Interviewer: The target is an integrase from Solanaceae: MAAPPIFQEGASLTRPPFFNGKYYGWWKNRMMDFIIAENYDLWNVVMDGPIIPTKLGADGTVLPKGRLELTPENKIALQNNAKAKNILICGLGPDEYNRISSCSTAKEIWDTLQTAHEGMSQMKKCKIDYLNRKYELFRMKDGETIQEMHSRFTSIIDEMDSLGE

The starting minibinder is: SKKEAYEKELSKFAKVMQSAAKENPGSEDFNEAYAKIQAEFEEVQKVLGSPNAKKNVLVFLYRALIKMSKFLSKKQKRQILDILQAVLNVN

Here is the predicted structure of the unmutated complex.
């Protein structure tokens, strides 16, 4: 399987980098750079979350503004979240889009992908290290019956299922 | 014969590994693991006529499944487990 994301045609300067579930670290860095290059305010929205325009009600309560009450600055802030969301979504393959389909903000999308793929990477590494160690050590012991060896094998497989499944 | 039974099951194992190789193109981790299992496969084939052939085949299959499990589909794992059971039943 292929080279790092830097060889993907969909990752050109005019298109968001594409993420299909592989090479999350490379994709994350490229997507961050892409968003910053478009507009640093978009990156702030990804990190800090959306700015929601509000007003004070007659009794001092904080209320959302209606459409006709939005200032030009308010509209730009709402647009930044929408733009950031669209950039992230356009960069996702179907499986990753399904993972984040319930997210409502750019920040939520970014954080969800990070949690899924950084935690998943550590779990896979731990599982790989465990399996390699067990493989290297799995030998028939002196005086061991086939039934006893099979039981040890089953225990290894059960232990692996509990670690990563 | 017992030797023929082991050869039959090891041939099935080789086919599963070839299928796994097609499903892991360009993977350095897969290629490294596959090379180690292939070397052990060649060694076990040399002892299929020995009194300890059953034990040697089982040890090989157990080690191979432990090493390769992360690269195998559910179907491929089932196929190897079926091979293991067939070898256990040889007598």
């Amino acid at each position: 399987m292929a080279a790092p994301p830097i060889f993907q045609e969909g990752a050109s300067l005019t298109r968001p980098p594409f993420f299909n579930g592989k090479y999350y670290g490379w994709w994350k860095n490229r997507m961050m750079d892409f968003i910053i290059a478009e507009n640093y305010d978009l990156w702030n929205v990804v990190m800090d979350g959306p700015i929601i325009p509000t007003k004070l009600g007659a009794d001092g309560t904080v209320l959302p503004k209606g459409r006709l009450e939005l200032t030009p600055e308010n509209k730009i802030a709402l647009q930044n979240n929408a733009k950031a969301k669209n950039i992230l979504i356009c960069g996702l393959g179907p499986d990753e889009y399904n993972r984040i389909s319930s997210c409502s903000t750019a920040k939520e999308i970014w954080d969800t992908l990070q949690t899924a793929h950084e935690g998943m990477s550590q779990m896979k590494k731990c599982k790989i290290d465990y399996l390699n160690r067990k493989y290297e050590l799995f030998r028939m012991k002196d005086g061991e019956t086939i039934q006893e060896m099979h039981s040890r094998f089953t225990s290894i497989i059960d232990e692996m299922d509990s670690l990563g499944e | 014969s017992k030797k023929e039974a082991y050869e039959k099951e090891l041939s099935k194992f080789a086919k599963v590994m070839q299928s796994a190789a097609k499903e892991n193109p360009g993977s350095e981790d897969f290629n490294e693991a596959y090379a180690k299992i292939q070397a052990e496969f060649e060694e076990v084939q040399k002892v299929l006529g020995s009194p300890n052939a059953k034990k040697n085949v089982l040890v090989f299959l157990y080690r191979a499944l432990i090493k390769m499990s992360k690269f195998l589909s559910k179907k491929q794992k089932r196929q190897i487990l079926d091979i293991l059971q067939a070898v256990l039943n040889v007598n």

Designer: The structures and binding effects here are model predictions, and experiments might show otherwise.

Interviewer: The first step is K55E, where the binder's Lys55, on helix 3, rests against the target's Met140 and Ile146. What happens?

Designer: Predicted affinity is much higher, and this becomes the incumbent, the design that later substitutions build on. Glu55 touches the same two residues, so the benefit may come from removing a positive charge.

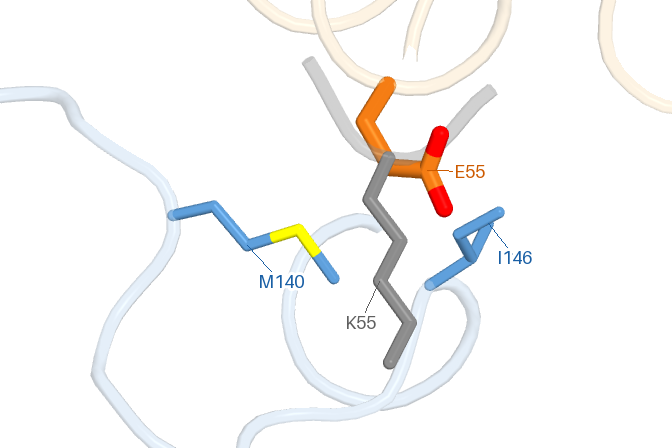
K55E beside target Met140 and Ile146, with the old side chain gray, the new one orange and target residues blue. Dashes in these pictures mark polar contacts in a single prediction; the text counts only contacts that most of the models share.

Interviewer: What about E40M+E55M+L81I? Glu40 hydrogen-bonds to target Tyr135, Glu55 meets Met140 and Ile146, and Leu81 lies against Phe153.

Designer: That is a large predicted loss, and the model cannot place the binder reliably. Methionine would give up Glu40's hydrogen bond, but any of the three substitutions could be responsible.

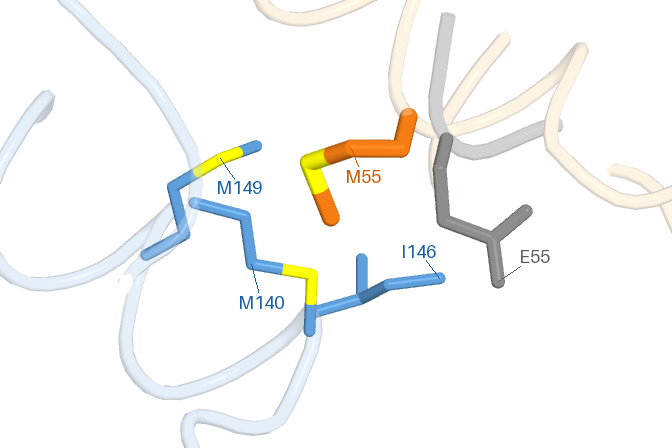
E55M with target Met140, Ile146 and Met149.

Interviewer: V59W replaces a valine that touches target Met149. How does it fare?

Designer: It is far less likely to bind, by the model, and no dependable complex emerges. Tryptophan is probably too bulky for the space valine occupies.

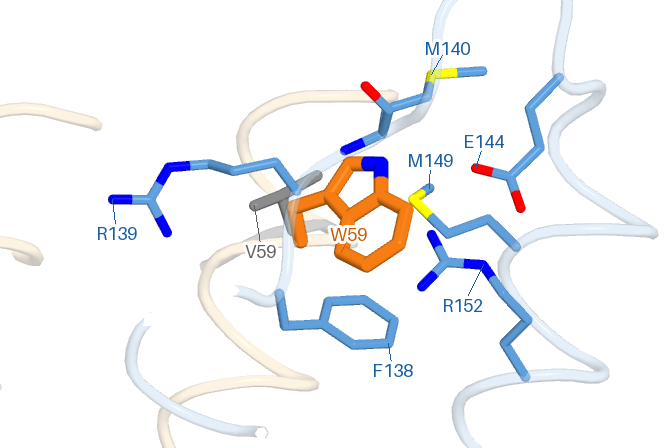
V59W laid onto the earlier design's pose, near target Phe138, Met140 and Met149.

Interviewer: And I66M? Ile66 sits among the target's Tyr135, Phe138, Phe153, Ile156 and Met160.

Designer: Predicted affinity is about the same, so Ile66 stays. Methionine reaches target Leu131 and Lys134 and leaves Met160, keeping the other contacts. This hydrophobic patch seems to accept a flexible nonpolar chain too.

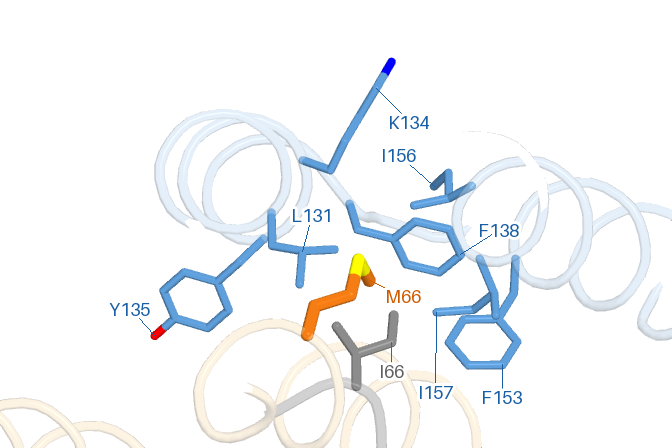
I66M among target Leu131, Tyr135, Phe138 and Phe153.

Interviewer: F71Y changes a phenylalanine with no stable contact to the target. What follows?

Designer: There is no real predicted gain or loss, and the incumbent stands. Tyrosine makes no lasting contact either, so its hydroxyl apparently adds nothing to the interface.

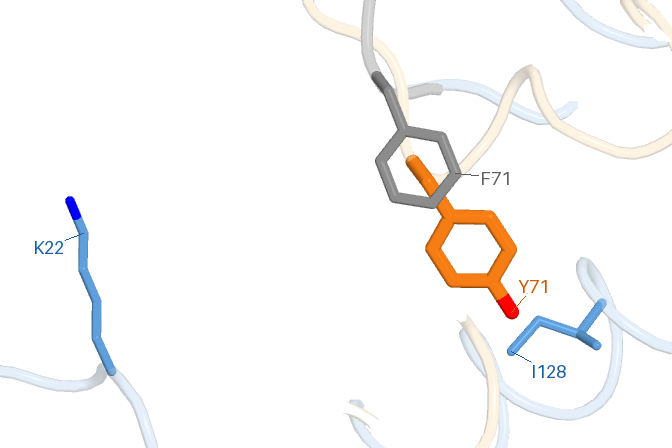
F71Y with target Lys22 and Ile128.

Interviewer: E55I returns to the glutamate lying against target Met140 and Ile146. What does isoleucine do?

Designer: Predicted affinity holds level, and Glu55 is kept. Isoleucine touches the same pair. Since a neutral residue does as well as an acidic one, the earlier gain probably reflects losing lysine more than acquiring a negative charge.

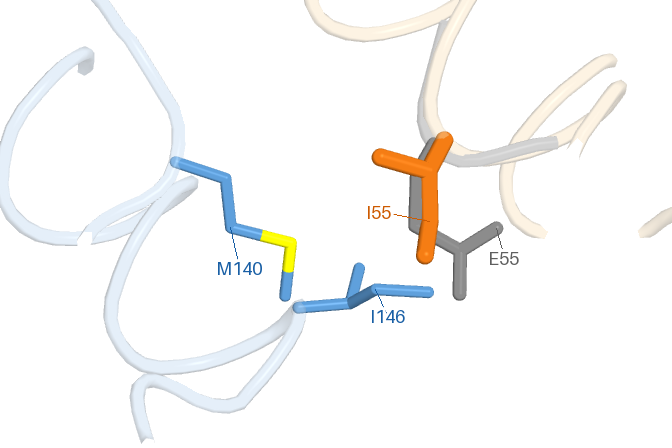
E55I beside target Met140 and Ile146.

Interviewer: Next is I37V+I66L+K67M. All three original residues touch target Tyr135, with Ile66 also filling the hydrophobic patch.

Designer: Predicted affinity falls, so the step is set aside. Met67 still meets Tyr135, but Val37 loses contact and Leu66 retains only Phe138 and Phe153. The binder shifts, and its Leu81 and Leu84 leave target Phe153. Looser packing could explain this, though no substitution is isolated.

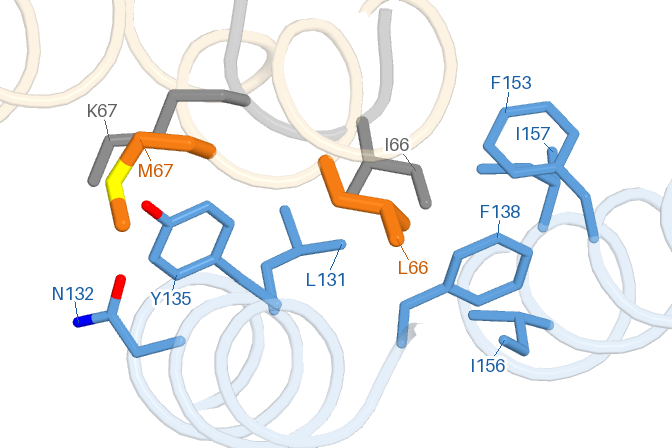
I66L+K67M near target Asn132, Tyr135, Phe138 and Phe153.

Interviewer: What does Q38K do? Gln38, on the binder's helix 2, has no regular partner on the target.

Designer: It leaves predicted affinity essentially unchanged and is not kept. Lysine finds no partner either, presumably being too distant for its charge to matter.

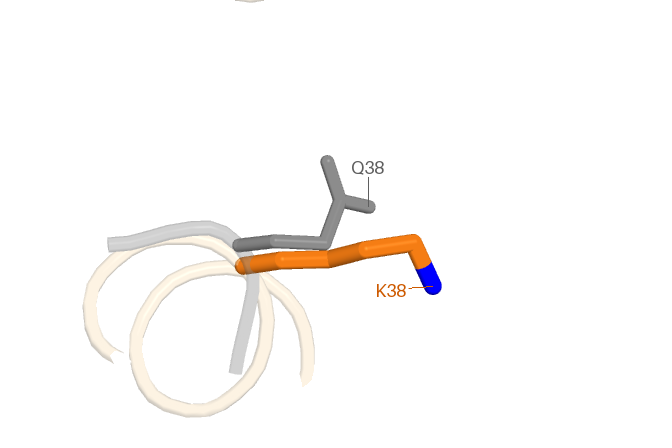
Q38K, with no target residue close enough to draw.

Interviewer: Then E55R+R63E+L65V. Glu55 touches target Met140 and Ile146, and Leu65 touches Phe153 and Ile157. Arg63 lies against target Tyr135 and Phe138, near Arg139, and hydrogen-bonds to the backbone of Tyr135 and Glu136.

Designer: Predicted affinity falls steeply, with no trustworthy bound arrangement. Glutamate cannot donate arginine's hydrogen bonds, valine has less reach than leucine, and position 55 is positive again. Each might contribute.

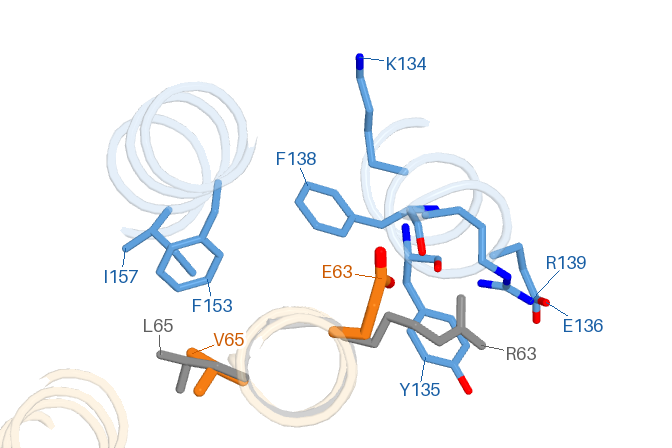
R63E+L65V laid onto the earlier design's pose, near target Tyr135, Arg139, Phe153 and Ile157.

Interviewer: How about D29E, at an aspartate without a consistent target contact?

Designer: The variant is about as likely to bind, by the model, so Asp29 remains. Glutamate carries the same charge a little farther out, yet still makes no steady contact.

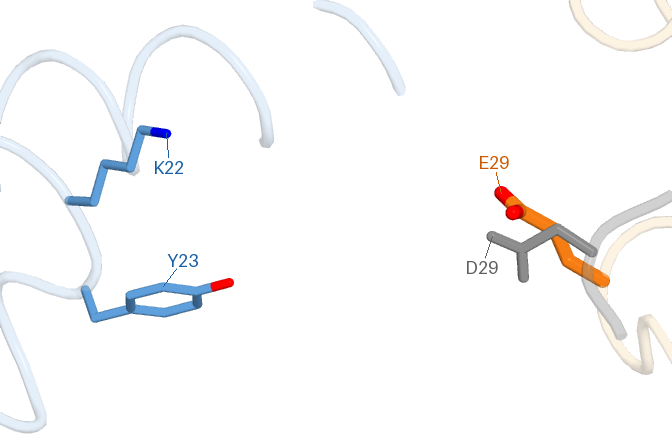
D29E with target Lys22 and Tyr23.

Interviewer: K36R alters a lysine that forms a salt bridge with target Glu136. What is the result?

Designer: Predicted affinity hardly moves, and the incumbent keeps Lys36. Arginine preserves the bridge, so the two positive side chains appear interchangeable here.

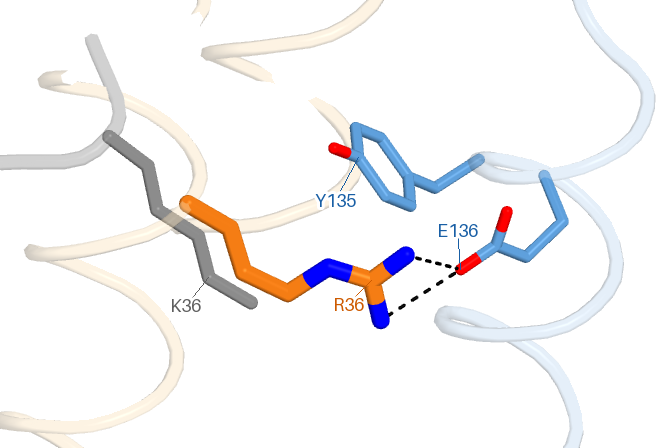
K36R beside target Tyr135 and Glu136.

Interviewer: And L65Y, where the leucine rests on target Phe153 and Ile157?

Designer: Predicted affinity rises, and Tyr65 joins Glu55 in the incumbent. Its partners are unchanged, so the contacts alone don't explain the gain. The broad aromatic ring may cover that nonpolar surface more fully.

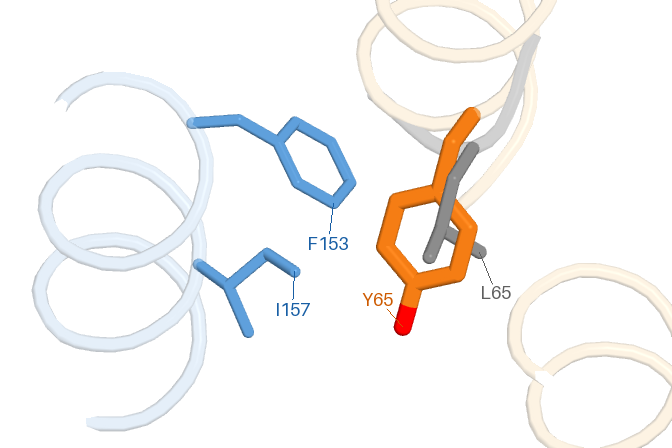
L65Y beside target Phe153 and Ile157.

Interviewer: L58A changes a leucine that leans on target Ile146. How does that compare?

Designer: Predicted affinity is lower, so Leu58 stays. Alanine no longer reaches the target, which probably leaves part of Ile146's hydrophobic surface uncovered.

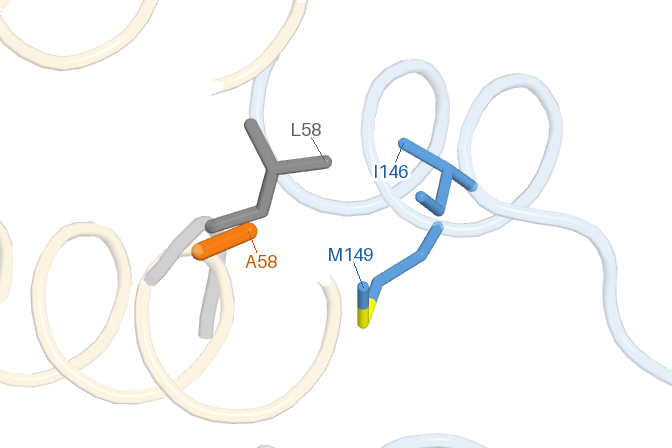
L58A with target Ile146 and Met149.

Interviewer: What of I66R? Ile66 now contacts target Lys134, Tyr135, Phe138, Phe153, Ile156 and Met160.

Designer: The predicted loss is large, and the binder's placement becomes uncertain. Burying a charge among mostly nonpolar side chains is likely costly. Methionine is tolerated here, which points to charge more than length.

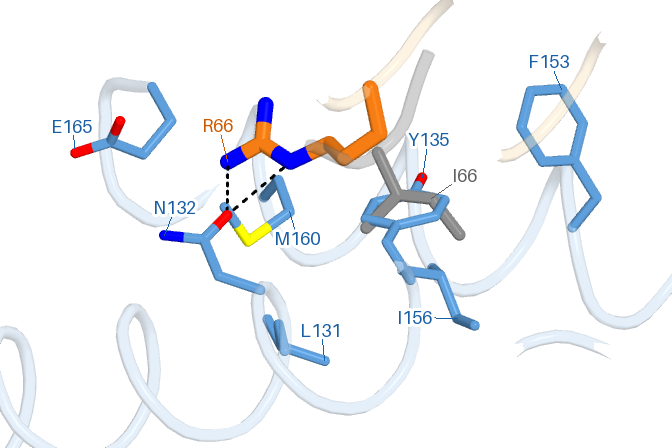
I66R among target Leu131, Tyr135, Phe153, Ile156 and Met160.

Interviewer: Next comes K36M+K70L+L84I. In the incumbent, Lys36 only grazes target Tyr135 and Glu136, Lys70 brushes Ile128 and Glu165, and Leu84 sits against Phe153.

Designer: This is more likely to bind, by the model, and all three are carried forward. Met36 settles against target Tyr135, Leu70 against Lys127 and Ile128, and Ile84 keeps Phe153. The binder's Asp29 also meets Ile128. Trading loosely engaged lysines for nonpolar packing plausibly helps, but the credit cannot be divided.

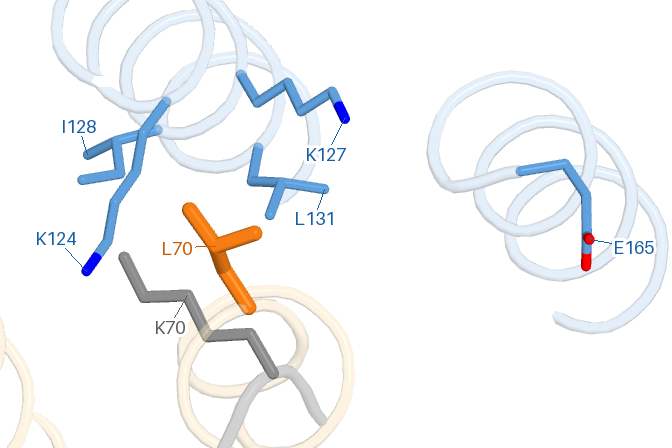
K70L near target Lys127, Ile128 and Glu165.

Interviewer: How does M36R+R63L+I84V fare? Met36 touches target Tyr135 and Ile84 touches Phe153, while Arg63 lies against Tyr135 and Phe138 and hydrogen-bonds to their backbone.

Designer: It brings a predicted loss and is not kept. Leu63 retains the packing without the hydrogen bonds, Arg36 only skims Tyr135, and Val84 leaves Phe153, scarcely reaching target His150. The binder's Glu40 and Asp29 lose their contacts too. The cost may be spread over several sites.

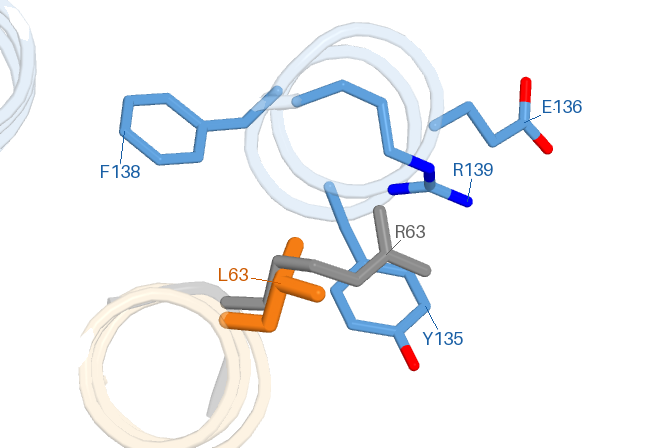
R63L near target Tyr135, Glu136, Phe138 and Arg139.

Interviewer: And Y62L+I66R+I84L? Tyr62 nestles among target Phe138, Met149, His150 and Phe153, hydrogen-bonding to His150. Ile66 occupies the hydrophobic patch, and Ile84 meets Phe153.

Designer: Predicted affinity is far lower, and the model settles on no reliable complex. I66R causes a large loss by itself and may suffice here, so this says little about the other two substitutions.

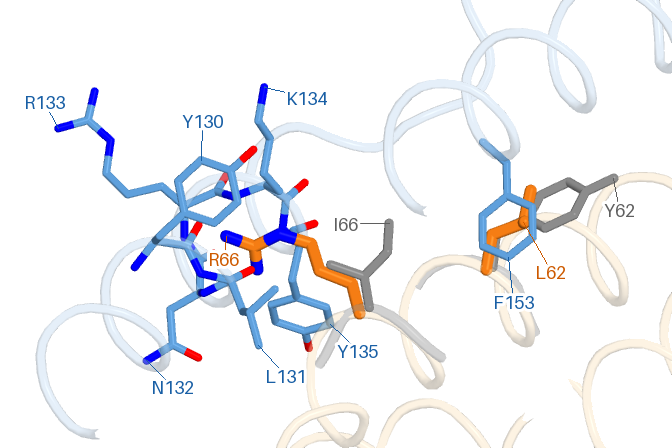
Y62L+I66R laid onto the earlier design's pose, near target Leu131, Lys134, Tyr135 and Phe153.

Interviewer: Which design is best overall?

Designer: The one carrying K36M+K55E+L65Y+K70L+L84I, with a confidently modelled interface and much higher predicted affinity than the start: SKKEAYEKELSKFAKVMQSAAKENPGSEDFNEAYAMIQAEFEEVQKVLGSPNAKENVLVFLYRAYIKMSLFLSKKQKRQILDIIQAVLNVN

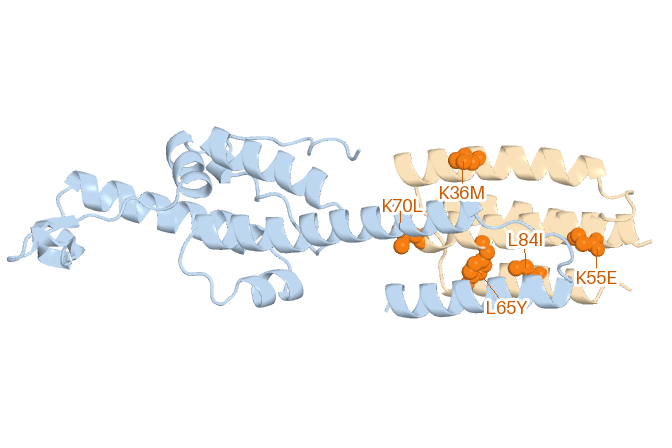
The final complex, with the target pale blue, the binder pale orange and side chains that differ from the start as orange spheres.

Interviewer: What does this target want from a binder?

Designer: The predictions favor a largely nonpolar face on helix 3, covering the target's Tyr135, Phe138, Ile146, Met149 and Phe153. On the binder, that means leucine's reach at 58, a compact valine at 59, tyrosine at 65, and isoleucine or methionine at 66. Tyr62 and Arg63 add hydrogen bonds to their packing, though neither is varied alone.

Around that core, the model prefers glutamate or isoleucine to lysine at 55, and favors Met36, Leu70 and Ile84 as a set. The binder's Glu40 and Lys67 flank target Tyr135, while its Leu81 helps cover Phe153. The predictions argue against a positive charge at 55 or 66, a bulky ring at 59, and trimming 58 until it loses contact.